Side-chain changes in a minibinder designed against GrdX

The target is the GrdX protein from Acetomicrobium.

Target sequence: MSFFYEIISNNPRIKSFPNCTYIEGPVLDVLIALRDKVHRGYRILSHPLTGNLPASRRLFLSVVVFKPSLQQEDHFVDLDSIKLVESALDIYRNSKPSFPLQSTKAMEDMQYLDEELIMPVLRQCGITSQEGVH

Starting binder, a minibinder of 78 residues: NEFAGMSEEEVEEIFEELLEKFVERLEKSGREFDKDDFELFAAILLKVLPIARSPENAEKLLKIYFNIWFEELEEEQQ

Co-folded model of the target and the binder:
Amino acid sequence: MSFFYEIISNNPRIKSFPNCTYIEGPVLDVLIALRDKVHRGYRILSHPLTGNLPASRRLFLSVVVFKPSLQQEDHFVDLDSIKLVESALDIYRNSKPSFPLQSTKAMEDMQYLDEELIMPVLRQCGITSQEGVH
Amino acid sequence: NEFAGMSEEEVEEIFEELLEKFVERLEKSGREFDKDDFELFAAILLKVLPIARSPENAEKLLKIYFNIWFEELEEEQQ
């Protein structure tokens, strides 16, 4: 059986990756898009709260989802994925950005960290960076 | 080598150096280092070390994490 991986991210560094749905907006918008995918039968592969970062200071988020089979019409909603995304939504709805200065360097560093956090999951899924191929 | 091609000695040196910098930042802010701060520091290390690709990569990731968690208020004072 084959399945389809998708990345949902607001991180410009991830935008060019295969199967990336890029969200222009805050982390909350990424989480809303994630919830919509879960309701369409996708399952969360990477924890949306991973990285041990405070919600008030996490500006970029990348999440990997998958649909178990593109050949199956499955309207079942994965309960574990729902619990994960609703927990993340609750945390981010109740937080306010508190980063005092968002310099270009600070933004680049946060984008770099987000990419490093998701790359191990992408490698496990066989989604490799094919530098110079794209 | 256990993490990112680093020996146990290299990991210990990086741990000690970054812990020292972490304590210095807390002292500048008027805070004393406590058990909760050490637990956070250790949790950050446990997240970074498995994903790091080299000692230089690990150091960069740790510095970014510490800036996010313990950002200096220098910009607010400027």

All structures and binding outcomes described here are computed predictions, and none is an experimental measurement.

The first variant combines N57H, I64H and I68Y in the binder's third helix. Asn57 hydrogen-bonds to target Tyr112, Ile64 rests on target Asp109, Tyr112 and Leu113, and Ile68 meets target Leu53, Pro54, Arg57 and Met110. After these swaps, the predicted affinity is far lower than at the start. No reliable bound structure emerges. Rings with polar groups may fit poorly where the isoleucines sat, although no single swap can be blamed.

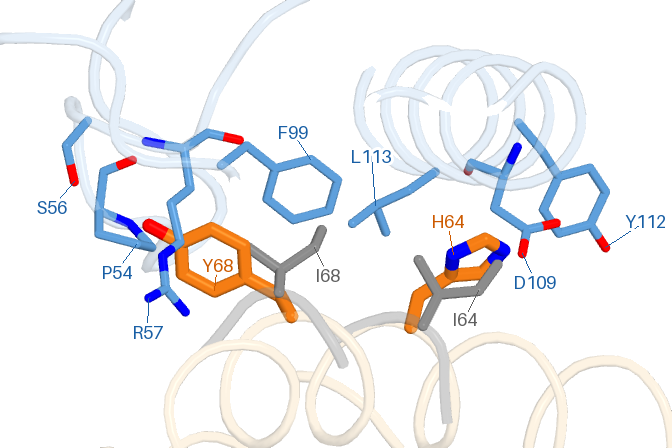
I68Y and I64H laid onto the earlier pose near target Pro54, Arg57, Tyr112 and Leu113, with old side chains gray, new ones orange and target residues blue. Here and below, any dashes link polar atoms that lie close in one sampled model; the text goes by what most predictions agree on, which may be fewer bonds.

The starting binder next receives K60R and E72Q. Lys60 lies against target Tyr112, while Glu72 has no lasting contact. The pair is predicted to help binding, and this variant becomes the best design so far. Arg60 stays on Tyr112, and Gln72 meets target Pro54 and hydrogen-bonds to Ser56 and Arg57. That arginine gains a salt bridge with binder Glu75 while losing its bond to the backbone of binder Ile68. The new polar network plausibly helps, but neither swap is tested alone.

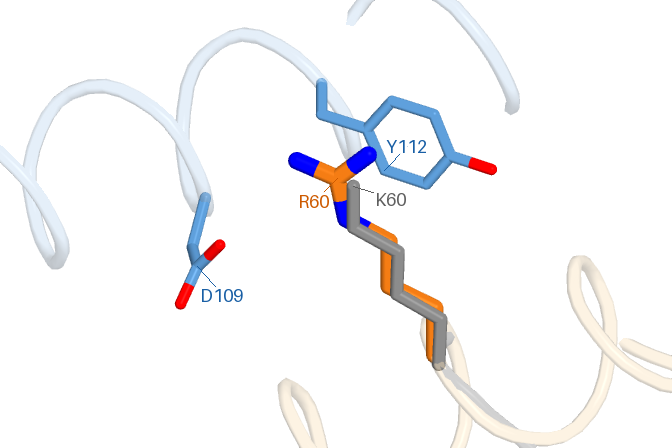
K60R beside target Asp109 and Tyr112.

W69Y alters a tryptophan that covers target Asn52, Leu53 and Pro54 and hydrogen-bonds to the Asn52 backbone. With this change, the modelled affinity falls. Tyr69 makes no steady contact, and binder Ile68 and Gln72 lose their hold on target Leu53 and Ser56, respectively. The larger indole ring probably seats this part of the helix on the target loop.

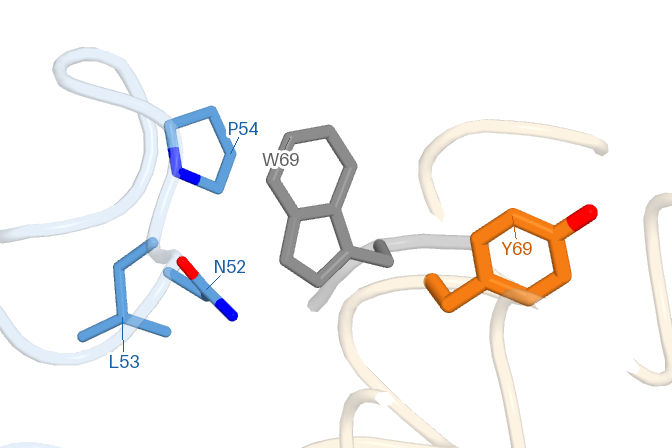
W69Y with target Asn52, Leu53 and Pro54.

R53G, R60N and I64K together replace the binder's salt bridge to target Glu116 and two side chains resting on target Tyr112. For predicted binding, the combination is severely detrimental. The complex cannot be modelled with confidence. Losing an ion pair and placing a charge beside target Leu113 could each be costly.

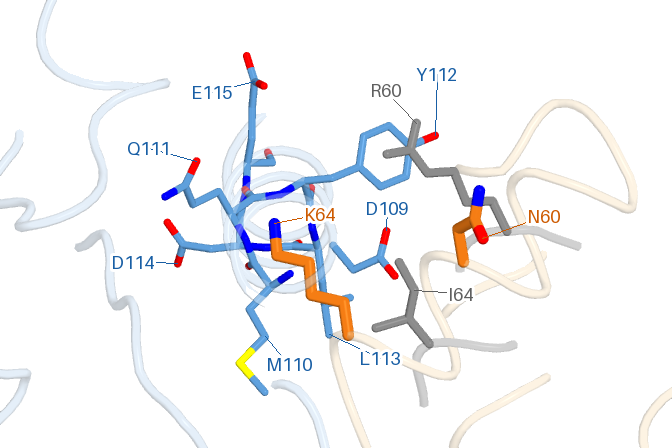
I64K and R60N laid onto the earlier pose near target Asp109, Tyr112 and Leu113.

I64M changes only the isoleucine lying on target Asp109, Tyr112 and Leu113. The outcome is a predicted loss of binding. Met64 keeps Asp109 and Tyr112, but both it and binder Leu61 lose Leu113. A flexible, unbranched chain seems to fill this space less well than isoleucine, although both are hydrophobic.

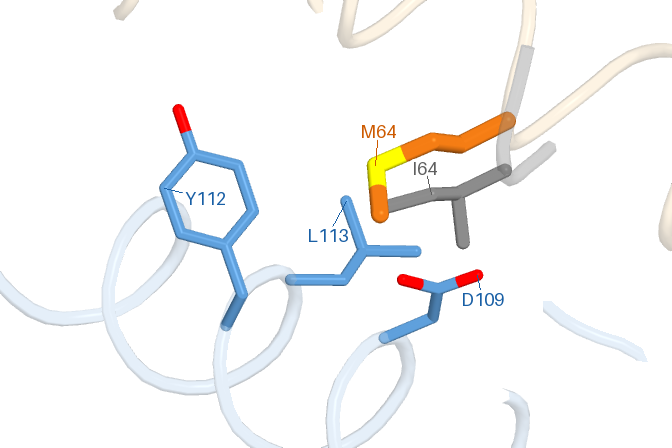
I64M against target Asp109, Tyr112 and Leu113.

R60M replaces the arginine on target Tyr112 with a long nonpolar residue. The net result is poorer predicted binding. Met60 still touches the ring, so the contacts do not explain the decline. A polar tip may be preferable this close to the acidic target residue Asp109.

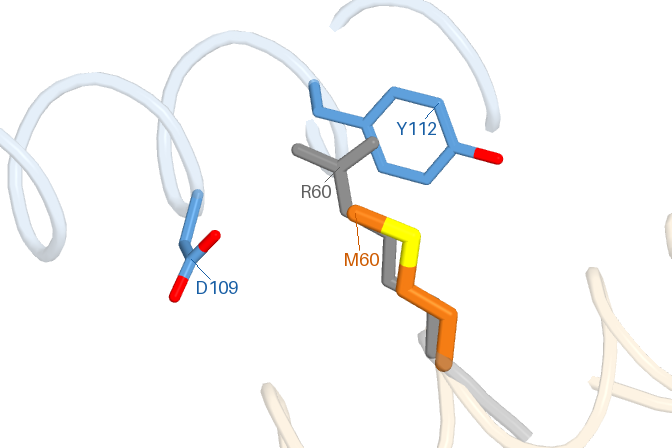
R60M near target Asp109 and Tyr112.

A43G removes a methyl group from the binder's second helix, where Ala43 only grazes target Asn52. After this swap, the predicted affinity is higher, and the variant becomes the best design so far. Gly43 remains just as marginal, and the one new feature, binder Arg53 approaching the like-charged target Arg123, offers no explanation. Perhaps the helix gains room beside the target loop.

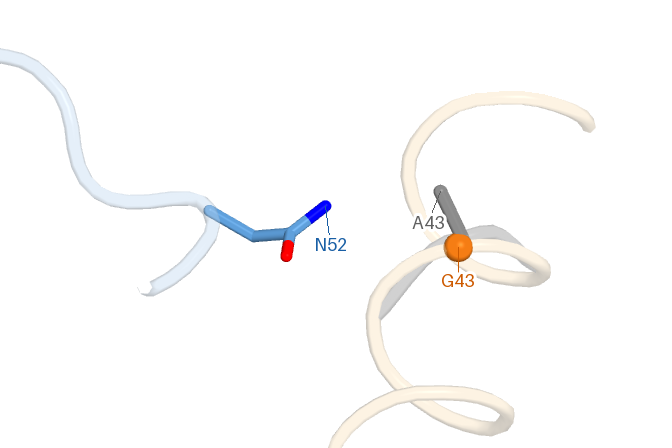
A43G beside target Asn52.

The next variant pairs K47L with Q72D. Lys47 leans on target Leu117, and Gln72 engages target Pro54, Ser56 and Arg57. Together, the swaps are expected to hurt binding. Leu47 keeps Leu117 and adds target Gly51, but Asp72 has no stable partner, and binder Glu71 and Glu75 lose their bonds to target Arg57. The disrupted polar network is a plausible cause.

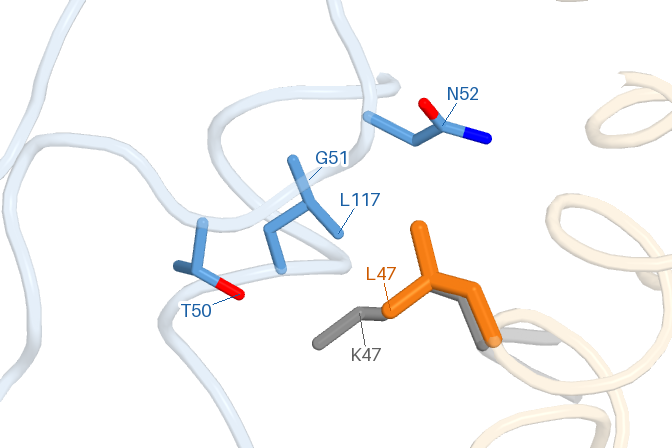
K47L among target Thr50, Gly51, Asn52 and Leu117.

R60Q removes the charge from the side chain resting on target Tyr112. Through this change, the modelled affinity holds roughly steady, and Arg60 is retained. Gln60 preserves the ring contact, though the backbone of binder Glu71 loses a hydrogen bond to target Arg57. Set beside methionine, this suggests that polarity matters more here than positive charge.

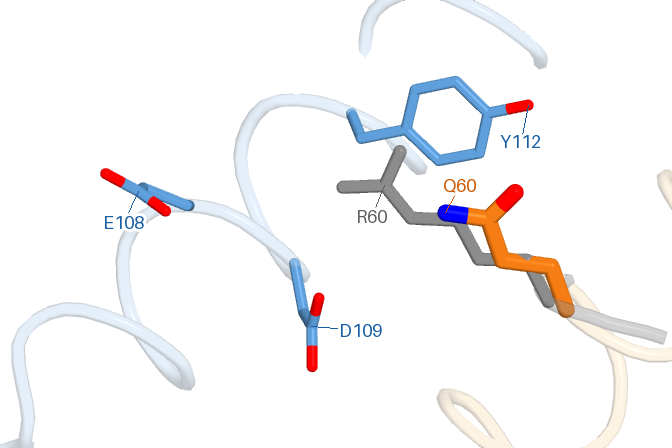
R60Q near target Glu108, Asp109 and Tyr112.

I64A trims the isoleucine that, in the best design so far, contacts target Asp109 and Leu113. For predicted binding, the swap is detrimental. Ala64 scarcely reaches either residue, and a new hydrogen bond from the backbone of binder Gly43 to target Asn52 does not compensate. The smaller side chain probably leaves a gap against the target helix.

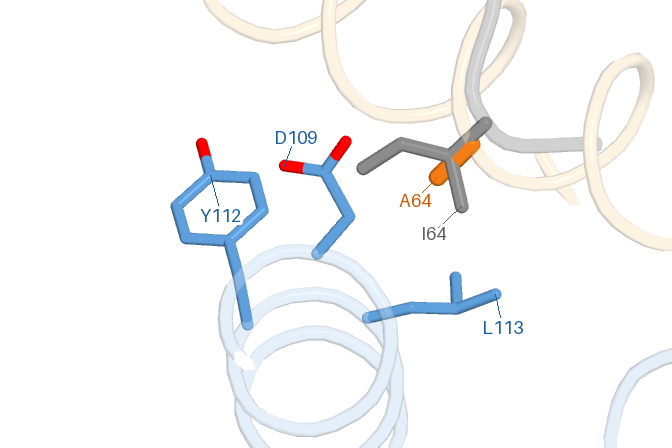
I64A facing target Asp109, Tyr112 and Leu113.

N57W, Q72D and E75Q alter polar residues along the third helix. Asn57 hydrogen-bonds to target Tyr112 and Glu116, Gln72 to target Ser56 and Arg57, and Glu75 forms a salt bridge with that arginine. The outcome is a large predicted loss of binding. Trp57 lies on Tyr112 without the hydrogen bonds, while Asp72 and Gln75 disengage. Weakening two separate polar anchors probably outweighs the new backbone bonds to target Arg57.

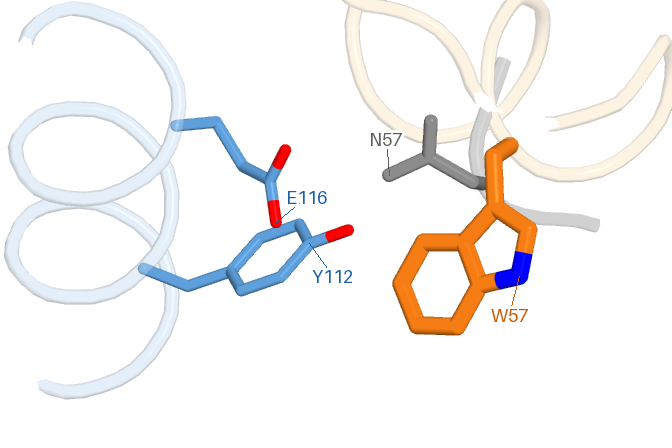
N57W beside target Tyr112 and Glu116.

Q72D is then made alone, replacing the glutamine that touches target Pro54 and bonds to Ser56 and Arg57. On balance, predicted binding is poorer. Asp72 forms a salt bridge with target Arg57, but binder Glu75 loses its own, and the Pro54 and Ser56 contacts disappear. The longer, neutral amide appears to suit this loop better than another acid competing for the arginine.

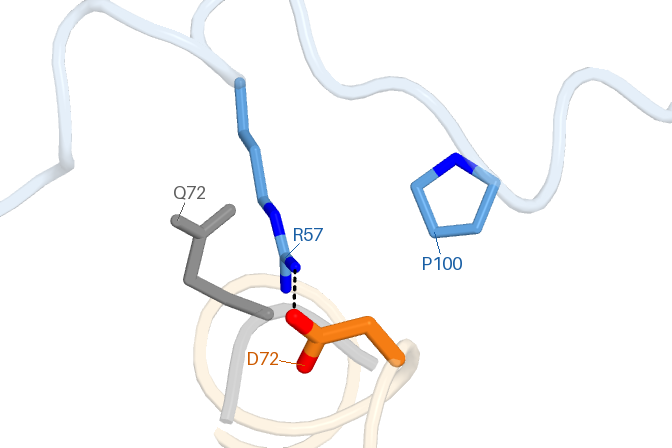
Q72D near target Arg57 and Pro100, with the old binder laid onto the new pose.

I44T and I64V shorten two isoleucines, the first brushing target Asn52 and the second resting on target Asp109 and Leu113. After both swaps, the predicted affinity is much lower. Val64 keeps its partners, but Thr44 loses touch, and binder Tyr65, Ile68 and Gln72 lose contacts with target Asn52, Pro54 and Ser56, respectively. Reduced nonpolar bulk may loosen the fit along the loop, though the two effects cannot be separated.

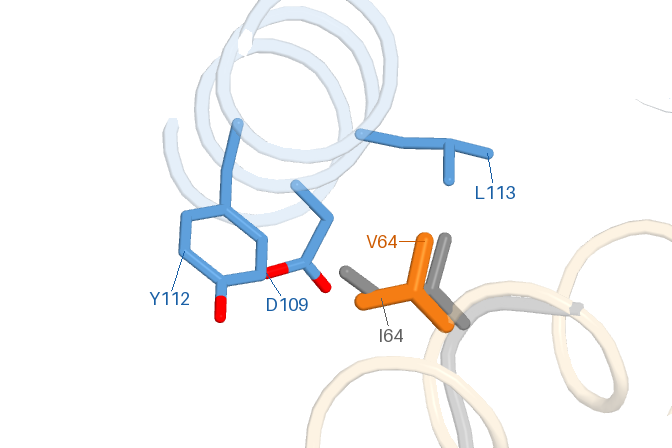
I64V against target Asp109, Tyr112 and Leu113.

K47R, L61M and Y65E reach the middle of the interface. Lys47 touches target Leu117, Leu61 contacts target Tyr112, Leu113 and Glu116, and Tyr65 spans target Gly51, Asn52, Leu53 and Leu113, hydrogen-bonding to the Gly51 backbone. The set is predicted to hurt binding greatly. Arg47 shifts to Asn52, Met61 loses Tyr112, and Glu65 bonds to the Asn52 backbone instead. A carboxylate against the two target leucines is likely unfavorable, but its share of the loss is unknown.

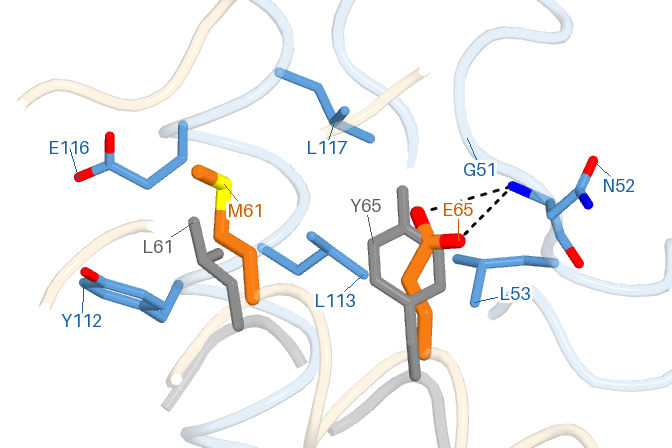
Y65E and L61M near target Gly51, Asn52, Leu53, Tyr112, Leu113 and Glu116.

R60V puts a short, branched residue in place of the arginine on target Tyr112. With this modification, the computed affinity falls. Val60 still meets the ring, while binder Ile51 replaces Lys47 on target Leu117. As with methionine, the missing polar end may matter, and valine is also less favorable in a helix.

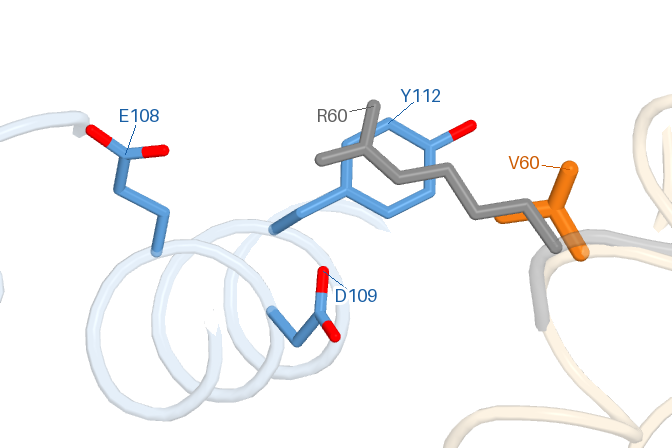
R60V near target Glu108, Asp109 and Tyr112.

D37L, F38A and P50D change second-helix residues that have no steady contact with the target. For predicted binding, the combination is beneficial, and it becomes the best design so far. The new residues make no lasting contact either, but binder Ile44 now sits against target Asn52 and Ile51 against target Leu117. The effect is presumably indirect. Removing a proline could let the helix settle differently, although that swap is not isolated.

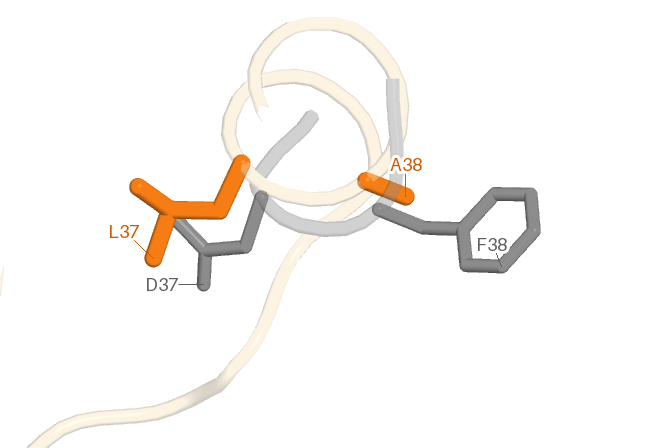
D37L and F38A, with no target residue near enough to be drawn.

K47T and E71L remove two charges. Lys47 now hydrogen-bonds to target Thr50 and touches Leu117, while Glu71 forms a salt bridge with target Arg57. The outcome is no real change in predicted binding, and the swaps are not kept. Thr47 bonds to target Asn52 and the Leu71 backbone to target Arg57, so replacement hydrogen bonds may offset the losses.

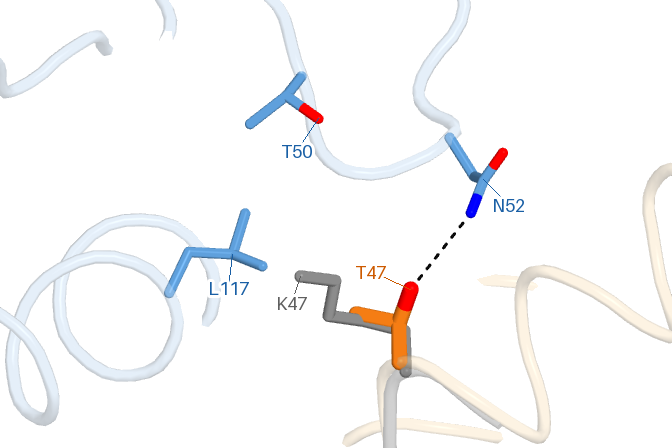
K47T among target Thr50, Asn52 and Leu117.

F3Y and S29N, at positions without steady target contact, accompany W69Y, where the tryptophan lies on target Leu53 and Pro54 and bonds to the Asn52 backbone. Overall, predicted binding is poorer. Tyr69 keeps the hydrogen bond and Pro54 this time, but both it and binder Ile68 lose Leu53, and Gln72 again loses target Ser56. The resemblance to W69Y alone points to the smaller ring.

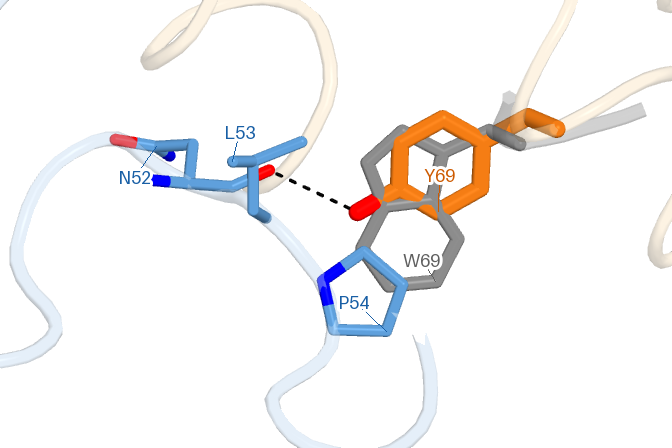
W69Y beside target Asn52, Leu53 and Pro54.

I44L, R60I and Y65H replace the isoleucine on target Asn52, the arginine on target Tyr112 and the tyrosine bridging target Gly51, Leu53 and Leu113. After these swaps, the predicted affinity is far lower. No dependable binding mode is found. Histidine may be too short and polar for the tyrosine's role, and isoleucine repeats the nonpolar choice at position 60, but either explanation is tentative.

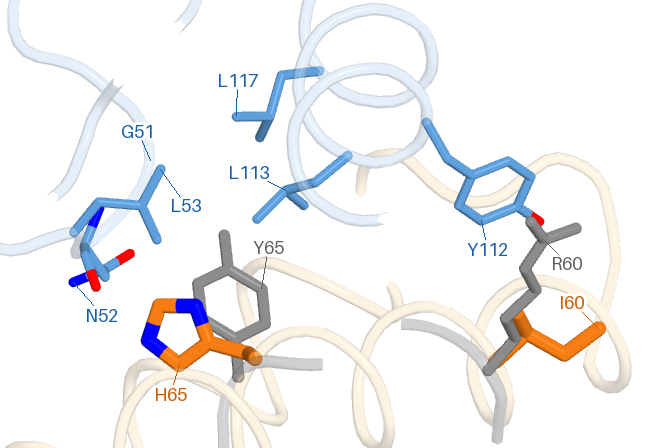
Y65H and R60I laid onto the earlier pose near target Gly51, Leu53, Tyr112 and Leu113.

The best design overall carries D37L, F38A, A43G, P50D, K60R and E72Q. It is predicted to bind far better than the starting binder, and its interface is modelled with confidence.

Final sequence: NEFAGMSEEEVEEIFEELLEKFVERLEKSGREFDKDLAELFAGILLKVLDIARSPENAERLLKIYFNIWFEQLEEEQQ

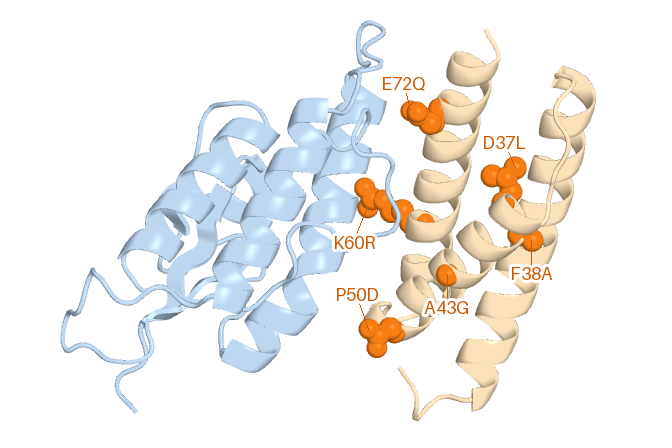
The final complex, with the target pale blue, the binder pale orange and side chains that differ from the start shown as orange spheres.

The predictions favor a binder whose third helix lays large, mostly nonpolar side chains across the target's Gly51 to Pro54 loop and the helix bearing Tyr112 and Leu113. Binder Leu61, Ile64, Tyr65, Ile68 and Trp69 form this center, supported by Ile44 and Ile51. The evidence is clearest for isoleucine at position 64 and tryptophan at 69, since the others are changed only in combination or not at all.

Around that center, the models favor a long polar residue, arginine or glutamine, at position 60, and glutamine at 72 with Glu75 nearby to engage the target's Ser56 and Arg57 region. Binder Arg53 and Asn57 supply polar partners for target Glu116 and Tyr112. Glycine at 43 is preferred to alanine, while positions 47 and 71 tolerate some change. The predictions argue against shrinking the central side chains or adding charge among them, against nonpolar residues at position 60, and against aspartate at 72, even when it forms a salt bridge.